Scientist: The site on very short patch repair endonuclease mixes exposed aromatic rings with many arginines and lysines, so a binder has to cover greasy surface while accommodating charge. Here is the pair.

Target: MDDLPVDGKRSALMGRIRSKDTNPEMIVRKALHGLGYRFRLQAKELPGRPDIVFRPRKKVIFVHGCFWHRHADCSRSTTPKTRTDFWEAKFLANQARDRRAQKEIEAMGWKYLVVWECETKSLEVLLRKLTGFIDED

Starting minibinder: MIEDMTEEEYNQRMALYEEKIRELIGDEELADILLYALYFNDGAENAAFAIARIKEQKGPEIARKAAEIAAKARAFQQAFYNEHYGAKDDDQ

Modelled complex:
Amino acid sequence: MDDLPVDGKRSALMGRIRSKDTNPEMIVRKALHGLGYRFRLQAKELPGRPDIVFRPRKKVIFVHGCFWHRHADCSRSTTPKTRTDFWEAKFLANQARDRRAQKEIEAMGWKYLVVWECETKSLEVLLRKLTGFIDED
Amino acid sequence: MIEDMTEEEYNQRMALYEEKIRELIGDEELADILLYALYFNDGAENAAFAIARIKEQKGPEIARKAAEIAAKARAFQQAFYNEHYGAKDDDQ
Repeated sequence: MDDLPVDGKRSALMGRIRSKDTNPEMIVRKALHGLGYRFRLQAKELPGRPDIVFRPRKKVIFVHGCFWHRHADCSRSTTPKTRTDFWEAKFLANQARDRRAQKEIEAMGWKYLVVWECETKSLEVLLRKLTGFIDED
Repeated sequence: MIEDMTEEEYNQRMALYEEKIRELIGDEELADILLYALYFNDGAENAAFAIARIKEQKGPEIARKAAEIAAKARAFQQAFYNEHYGAKDDDQ
């Protein structure tokens, strides 16, 4: 992909960026609402402050940005080109916090699902992932 | 206003906030880092980290303005989200 010409290639990059302007958390909640599920938002007292909580089911959903949470093998999980050691330390800290929160959720006897930002771009993928998790024992 | 806003109008407003951030910062990588933080529940911590990088590279005035725009965008997102997709309790 060419960088930095003013013309159409720069416009294509900006178009790709604009396709990310829809909030992934909002996409997930809209899908859940449309499916008729009932849930709570952002239980601050739960490990990792999960985005979506099904308290009677003891299930939570984390909606993770691919860049900040380092989605493996994902084109959105880029590493900034300067100060690489600085950024890797930040990413490792984020991943460690994620693993700790997930472990703590499981220690409570709850289940968690991670929905990645990129997974919200296909309604078919998203709906399958959500219903498979929520309806599973 | 927010009650009557369509998803298309919401997306258009968010696109304007993104455009303002990109114009202010200029550097695409720095702008992307801040914008990636805006759309997520844990975004405040990551946004603060991004703002610190912007301050380091672009100075305190640009960083302050970027933080102000990002805060407005986040407040708008929350208002729209709460009005149109507010949680239904699964308890009780």

What are the comparisons based on?

Colleague: The structures and the changes in binding all come from computer prediction, with nothing measured at the bench. Each mutant is compared with the best design so far, the baseline.

Scientist: Binder Ala87, in the tail after helix 4, rests against target Phe39, Arg40 and Leu41. What does A87S do?

Colleague: Predicted binding is about the same, so alanine stays. Serine still touches Phe39 and Arg40 and hydrogen-bonds to the Phe39 backbone, but binder Lys88 loses its backbone bond to that residue. One bond may simply replace another.

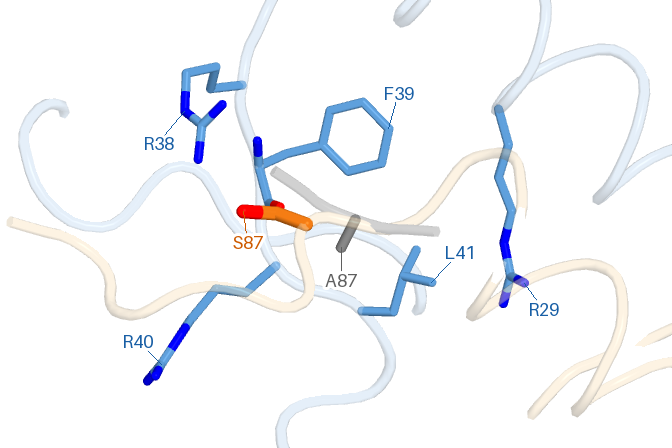
A87S, with the old side chain in gray, the new one in orange, and target Arg29, Arg38, Phe39, Arg40 and Leu41 in blue. Here and below, any dashes link polar atoms that lie close in one sampled model; the text follows the consensus of the predictions, so the two can differ.

Scientist: And A87H, which puts a ring against those same three residues?

Colleague: It comes out level in the prediction and is not kept. Histidine touches only target Phe39, and binder Lys88 again loses its backbone bond. A new backbone hydrogen bond from binder Tyr39 to target Asn23 may compensate.

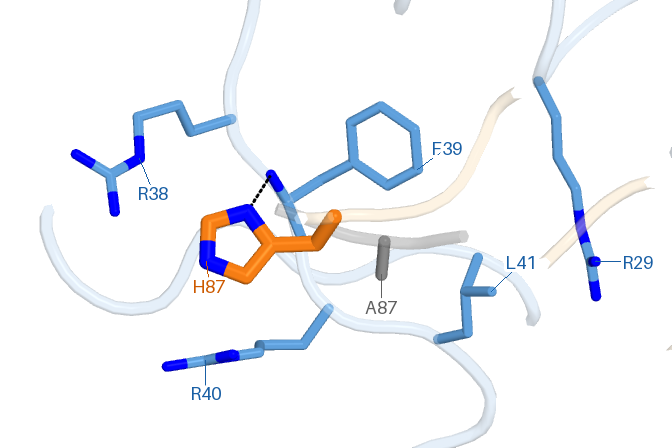
A87H beside target Arg38, Phe39, Arg40 and Leu41.

Scientist: In helix 1, binder Glu7 forms a salt bridge with target Lys30. What happens with E7S?

Colleague: Computed binding hardly moves, and glutamate remains. Serine only grazes Lys30, so the bridge seems to be worth little, as is common when water competes for both charges.

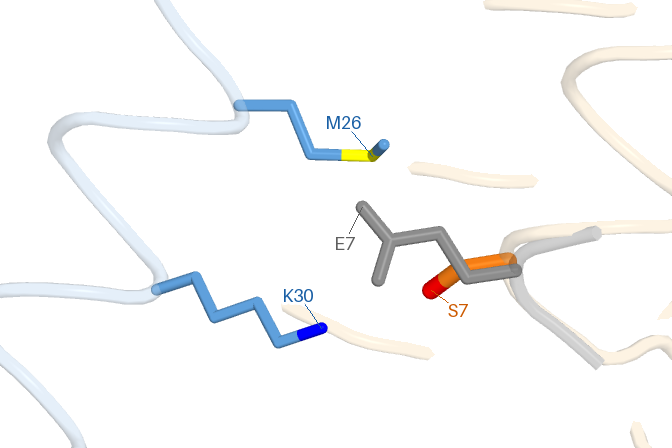
E7S near target Met26 and Lys30.

Scientist: Back in the tail, binder Asp89 brushes target Arg38 and Arg40. How does D89N fare?

Colleague: It is an equivalent predicted binder, so the baseline holds. Asparagine makes only glancing contact with target Phe39 and Arg40. The aspartate's charge was probably contributing little.

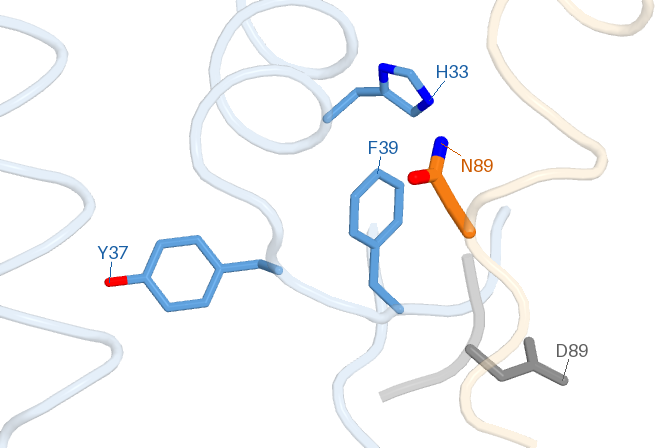
D89N near target His33, Tyr37 and Phe39, with the old binder overlaid on the new pose.

Scientist: Its binder neighbor Asp90 lies against target Pro56. What about D90W?

Colleague: The mutation is computed to be neutral and is set aside. Tryptophan settles on target His33, Arg38 and Phe39, and binder Tyr39 gains a backbone bond to target Asn23. However, binder Ala87 loses its packing, so the tail appears to trade one foothold for another.

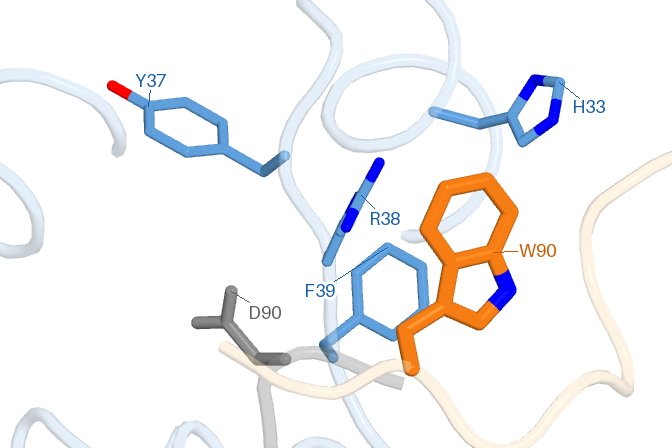
D90W with target His33, Tyr37, Arg38 and Phe39, the old binder superimposed on the new pose.

Scientist: Binder Lys88, also in the tail, leans on target Arg38 and pairs backbone to backbone with Phe39. What does K88Y give?

Colleague: No real change in predicted binding, so lysine stays. Tyrosine keeps the Arg38 contact without the backbone bond, and binder Ala87 leaves target Leu41. Neither lost interaction seems essential.

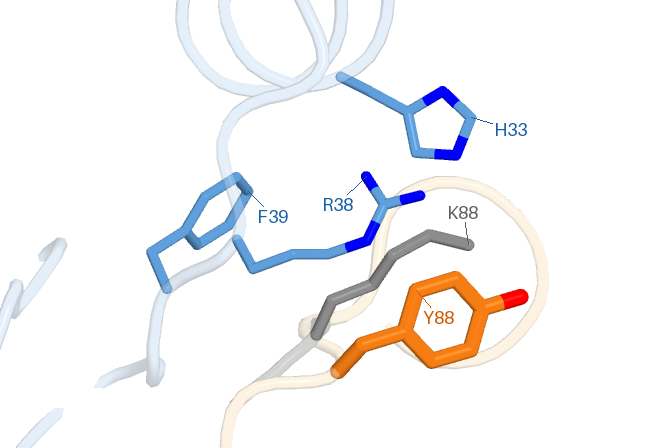
K88Y beside target His33, Arg38 and Phe39.

Scientist: D89G removes the side chain that skims target Arg38 and Arg40. What follows?

Colleague: It is predicted to bind about as tightly, and is not adopted. Glycine has no lasting target contact, while binder Ala87 sheds some packing and Lys88 its backbone bond. This suggests the tail can loosen at little cost.

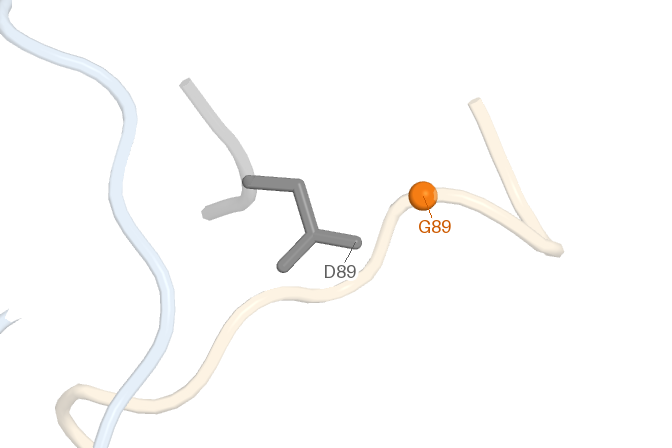
D89G, with the old binder overlaid on the new pose and no target residue close enough to draw.

Scientist: Farther along the tail, binder Asp91 only just reaches target Pro56. And D91N?

Colleague: The prediction is a tie, leaving the baseline as it is. Asparagine touches Pro56 just as lightly, which may explain the indifference. Elsewhere, binder Arg22 comes near the like-charged target Arg18 with no evident net penalty.

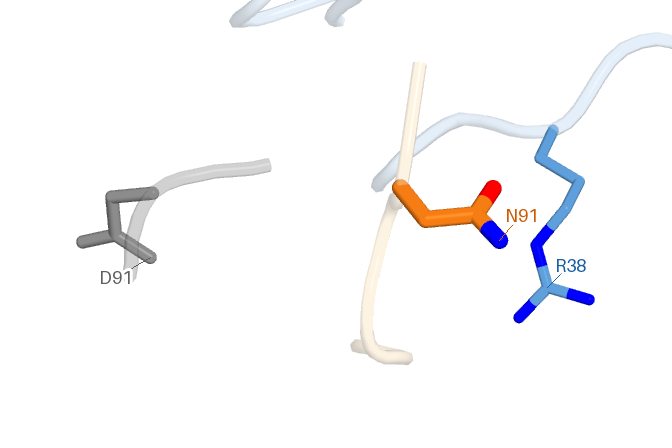
D91N near target Arg38, with the old binder laid over the new pose.

Scientist: D90E keeps the charge but lengthens the side chain that sits on target Pro56. Does that matter?

Colleague: Not appreciably for modelled binding, so aspartate remains. Glutamate merely brushes target Arg38 and Pro56, and binder Ala87 slips off target Arg40. The added reach apparently finds no firm partner.

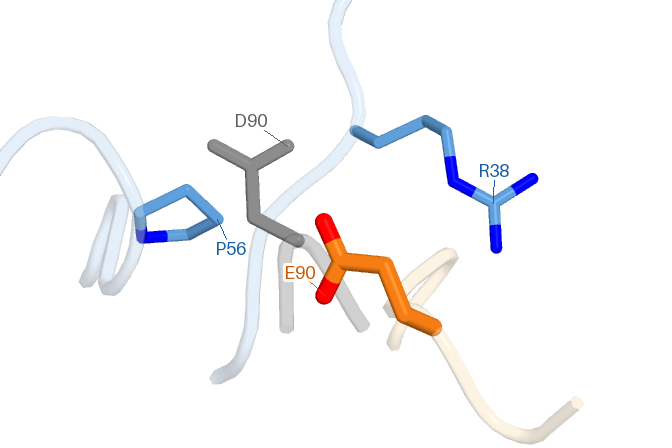
D90E with target Arg38 and Pro56, the old binder superimposed on the new pose.

Scientist: What if D89W replaces that faint contact with target Arg38 and Arg40 by a large ring?

Colleague: It comes out even in the prediction and is not carried forward. Tryptophan lies against Arg40. Hydrogen bonds also appear from binder Glu29 to target Thr82, and from binder Gln78 and Asn82 to target Arg29. The contacts do not explain why this brings no gain.

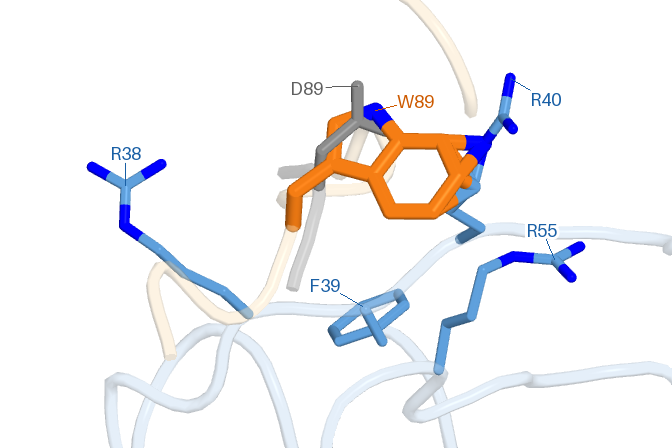
D89W among target Arg38, Phe39, Arg40 and Arg55.

Scientist: A87V adds a branched hydrophobic group where alanine meets target Phe39, Arg40 and Leu41. How does it compare?

Colleague: Predicted affinity is much the same, and alanine is retained. Valine contacts target Arg38 and Phe39, binder Glu18 picks up target Ile17, and binder Lys88 loses its backbone bond. With serine, histidine and valine all tolerated, this position seems undemanding.

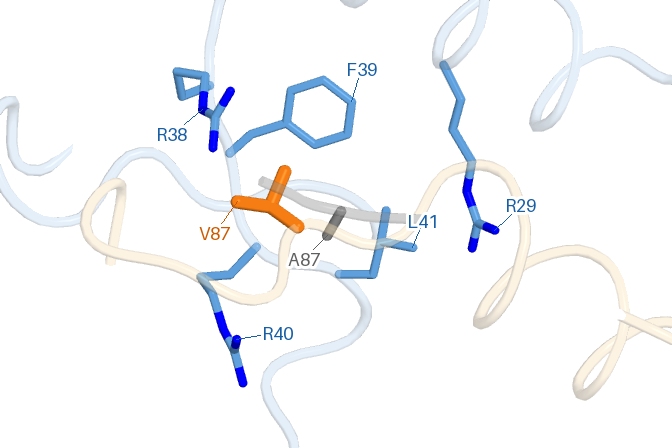
A87V beside target Arg38, Phe39, Arg40 and Leu41.

Scientist: In helix 3, binder Arg53 rests on target Phe86, close to the positive charge of target Arg83. What does R53H do?

Colleague: It is predicted to boost binding and becomes the baseline. Histidine hydrogen-bonds to Arg83 and nestles against target Arg83, Phe86 and Trp87. Being mostly uncharged, it probably relieves repulsion while fitting the aromatic patch. There are losses too: binder Glu56 exchanges its salt bridge with Arg83 for packing, binder Glu29 loses its bond to the target Lys81 backbone, and binder Ala87 leaves target Leu41.

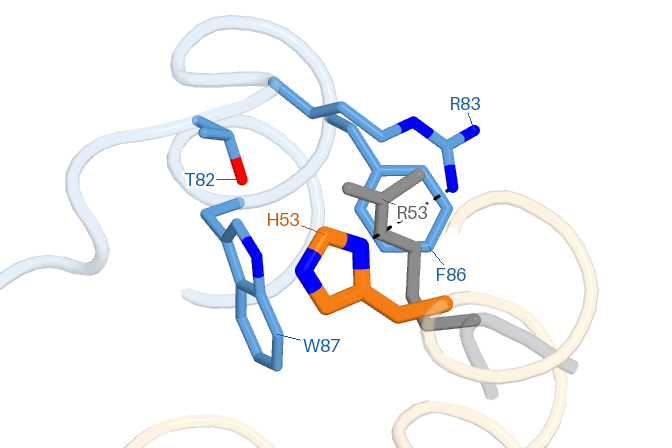
R53H with target Thr82, Arg83, Phe86 and Trp87.

Scientist: In that baseline, binder Tyr81 in helix 4 lies across target Glu25, Met26 and Arg29, hydrogen-bonding to Arg29 and the Met26 backbone. What about Y81L?

Colleague: This mutant is a better predicted binder, so Leu81 joins His53 in the baseline. Leucine sits against Met26 and Arg29, with a backbone hydrogen bond to Arg29, and the binder shifts on the target. Binder Glu29 regains its bond to target Lys81, binder Gln77 bonds to target Asn23, and binder Tyr85 makes a backbone bond to target His33. The smaller side chain may let the helix seat better, spreading the benefit over several positions.

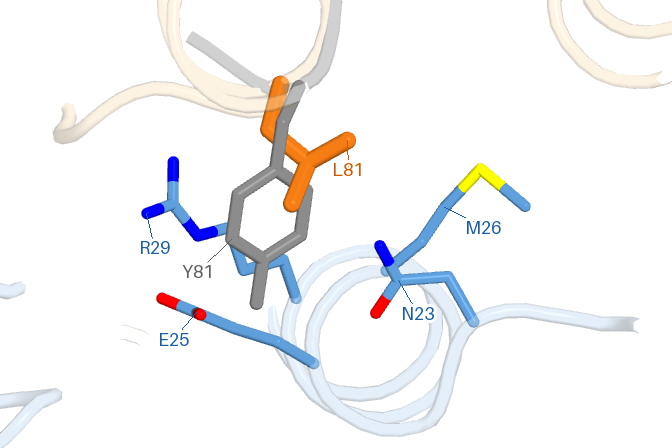
Y81L beside target Asn23, Glu25, Met26 and Arg29.

Scientist: Binder His53 bonds to target Arg83 and touches it along with Phe86 and Trp87. What happens with H53Q?

Colleague: The two are about equal in predicted binding, so histidine stays. Glutamine keeps the hydrogen bond and the aromatic contacts, though some interactions elsewhere lapse, including binder Ala50 against target Trp68. A ring therefore seems unnecessary here. What glutamine and histidine share is a largely neutral, polar side chain that can partner Arg83.

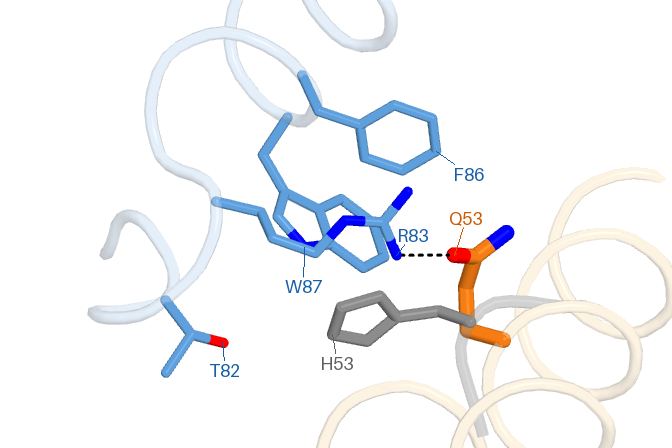
H53Q with target Thr82, Arg83, Phe86 and Trp87.

Scientist: Binder Gln12, in helix 1, has no consistent contact with the target. And Q12V?

Colleague: It is computed to be neutral and is left out. Valine reaches target Met14, and the backbone bond of binder Tyr85 moves from target His33 to Arg29. A small hydrophobic contact at the rim may be too little to matter.

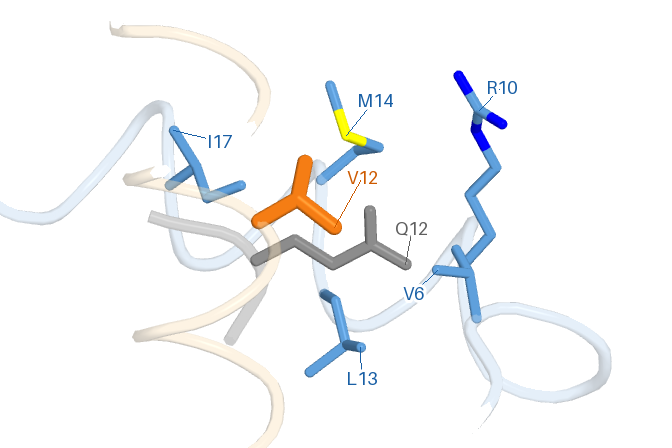
Q12V near target Val6, Arg10, Leu13, Met14 and Ile17.

Scientist: In helix 2, binder Tyr36 presses against target Phe67 and Trp68. How does Y36K fare?

Colleague: It is predicted to bind more tightly and enters the baseline. Lysine still contacts both rings and adds a backbone hydrogen bond to Trp68. Meanwhile binder Glu29 comes off target Pro80, binder Phe49 comes off Trp68, and the backbone bond of binder Tyr85 switches to target Arg29. Lysine's flexible hydrocarbon stem may cover the rings while letting the backbone approach. Aromatic faces can also attract a positive charge, but the contacts do not establish that here.

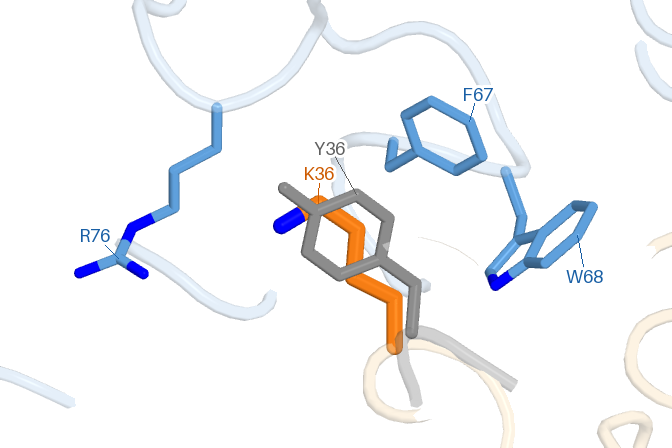
Y36K beside target Phe67, Trp68 and Arg76.

Scientist: Which design ranks highest overall?

Colleague: The one carrying Y36K/R53H/Y81L, which comes out far ahead of the start in the prediction and has a confidently modelled interface.

Its sequence is: MIEDMTEEEYNQRMALYEEKIRELIGDEELADILLKALYFNDGAENAAFAIAHIKEQKGPEIARKAAEIAAKARAFQQAFLNEHYGAKDDDQ

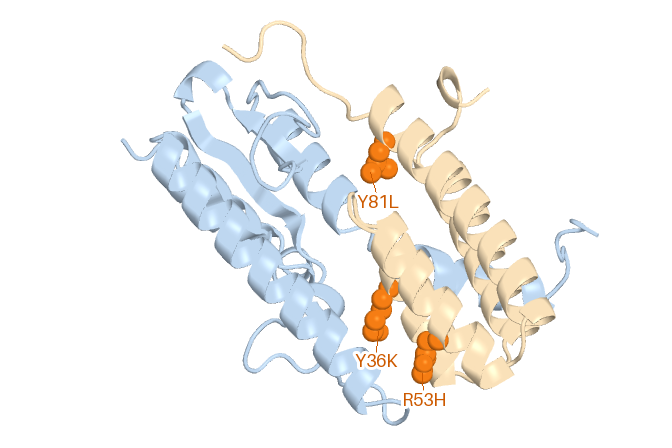
The whole final complex, with the target in pale blue, the binder in pale orange, and the Y36K/R53H/Y81L side chains as orange spheres.

Scientist: So what does this target want from a binder?

Colleague: The predictions favor covering its aromatic patch. Binder Ile33, Lys36, Ala37 and Phe49 supply nonpolar surface against target Phe67, Trp68, Phe86 and Trp87, with lysine preferred to tyrosine at 36. Binder Phe40 lies on target Pro24, His64, Gly65 and Glu117. Polar partners surround this packing: binder Asn41 with target Asp51, binder Asp42 with target His69, and binder Glu45 with target Lys90 and Arg97. Of these binder positions only 36 is varied, so the importance of the others is inferred from the structure.

At binder position 53, the predictions favor a neutral hydrogen-bonding residue, histidine or glutamine, and argue against an arginine beside target Arg83. At 81, they favor leucine over the bulkier tyrosine against target Met26 and Arg29. They give little reason to invest in binder positions 7 and 12 or the tail from 87 to 91, where contacts come and go while predicted binding stays about the same.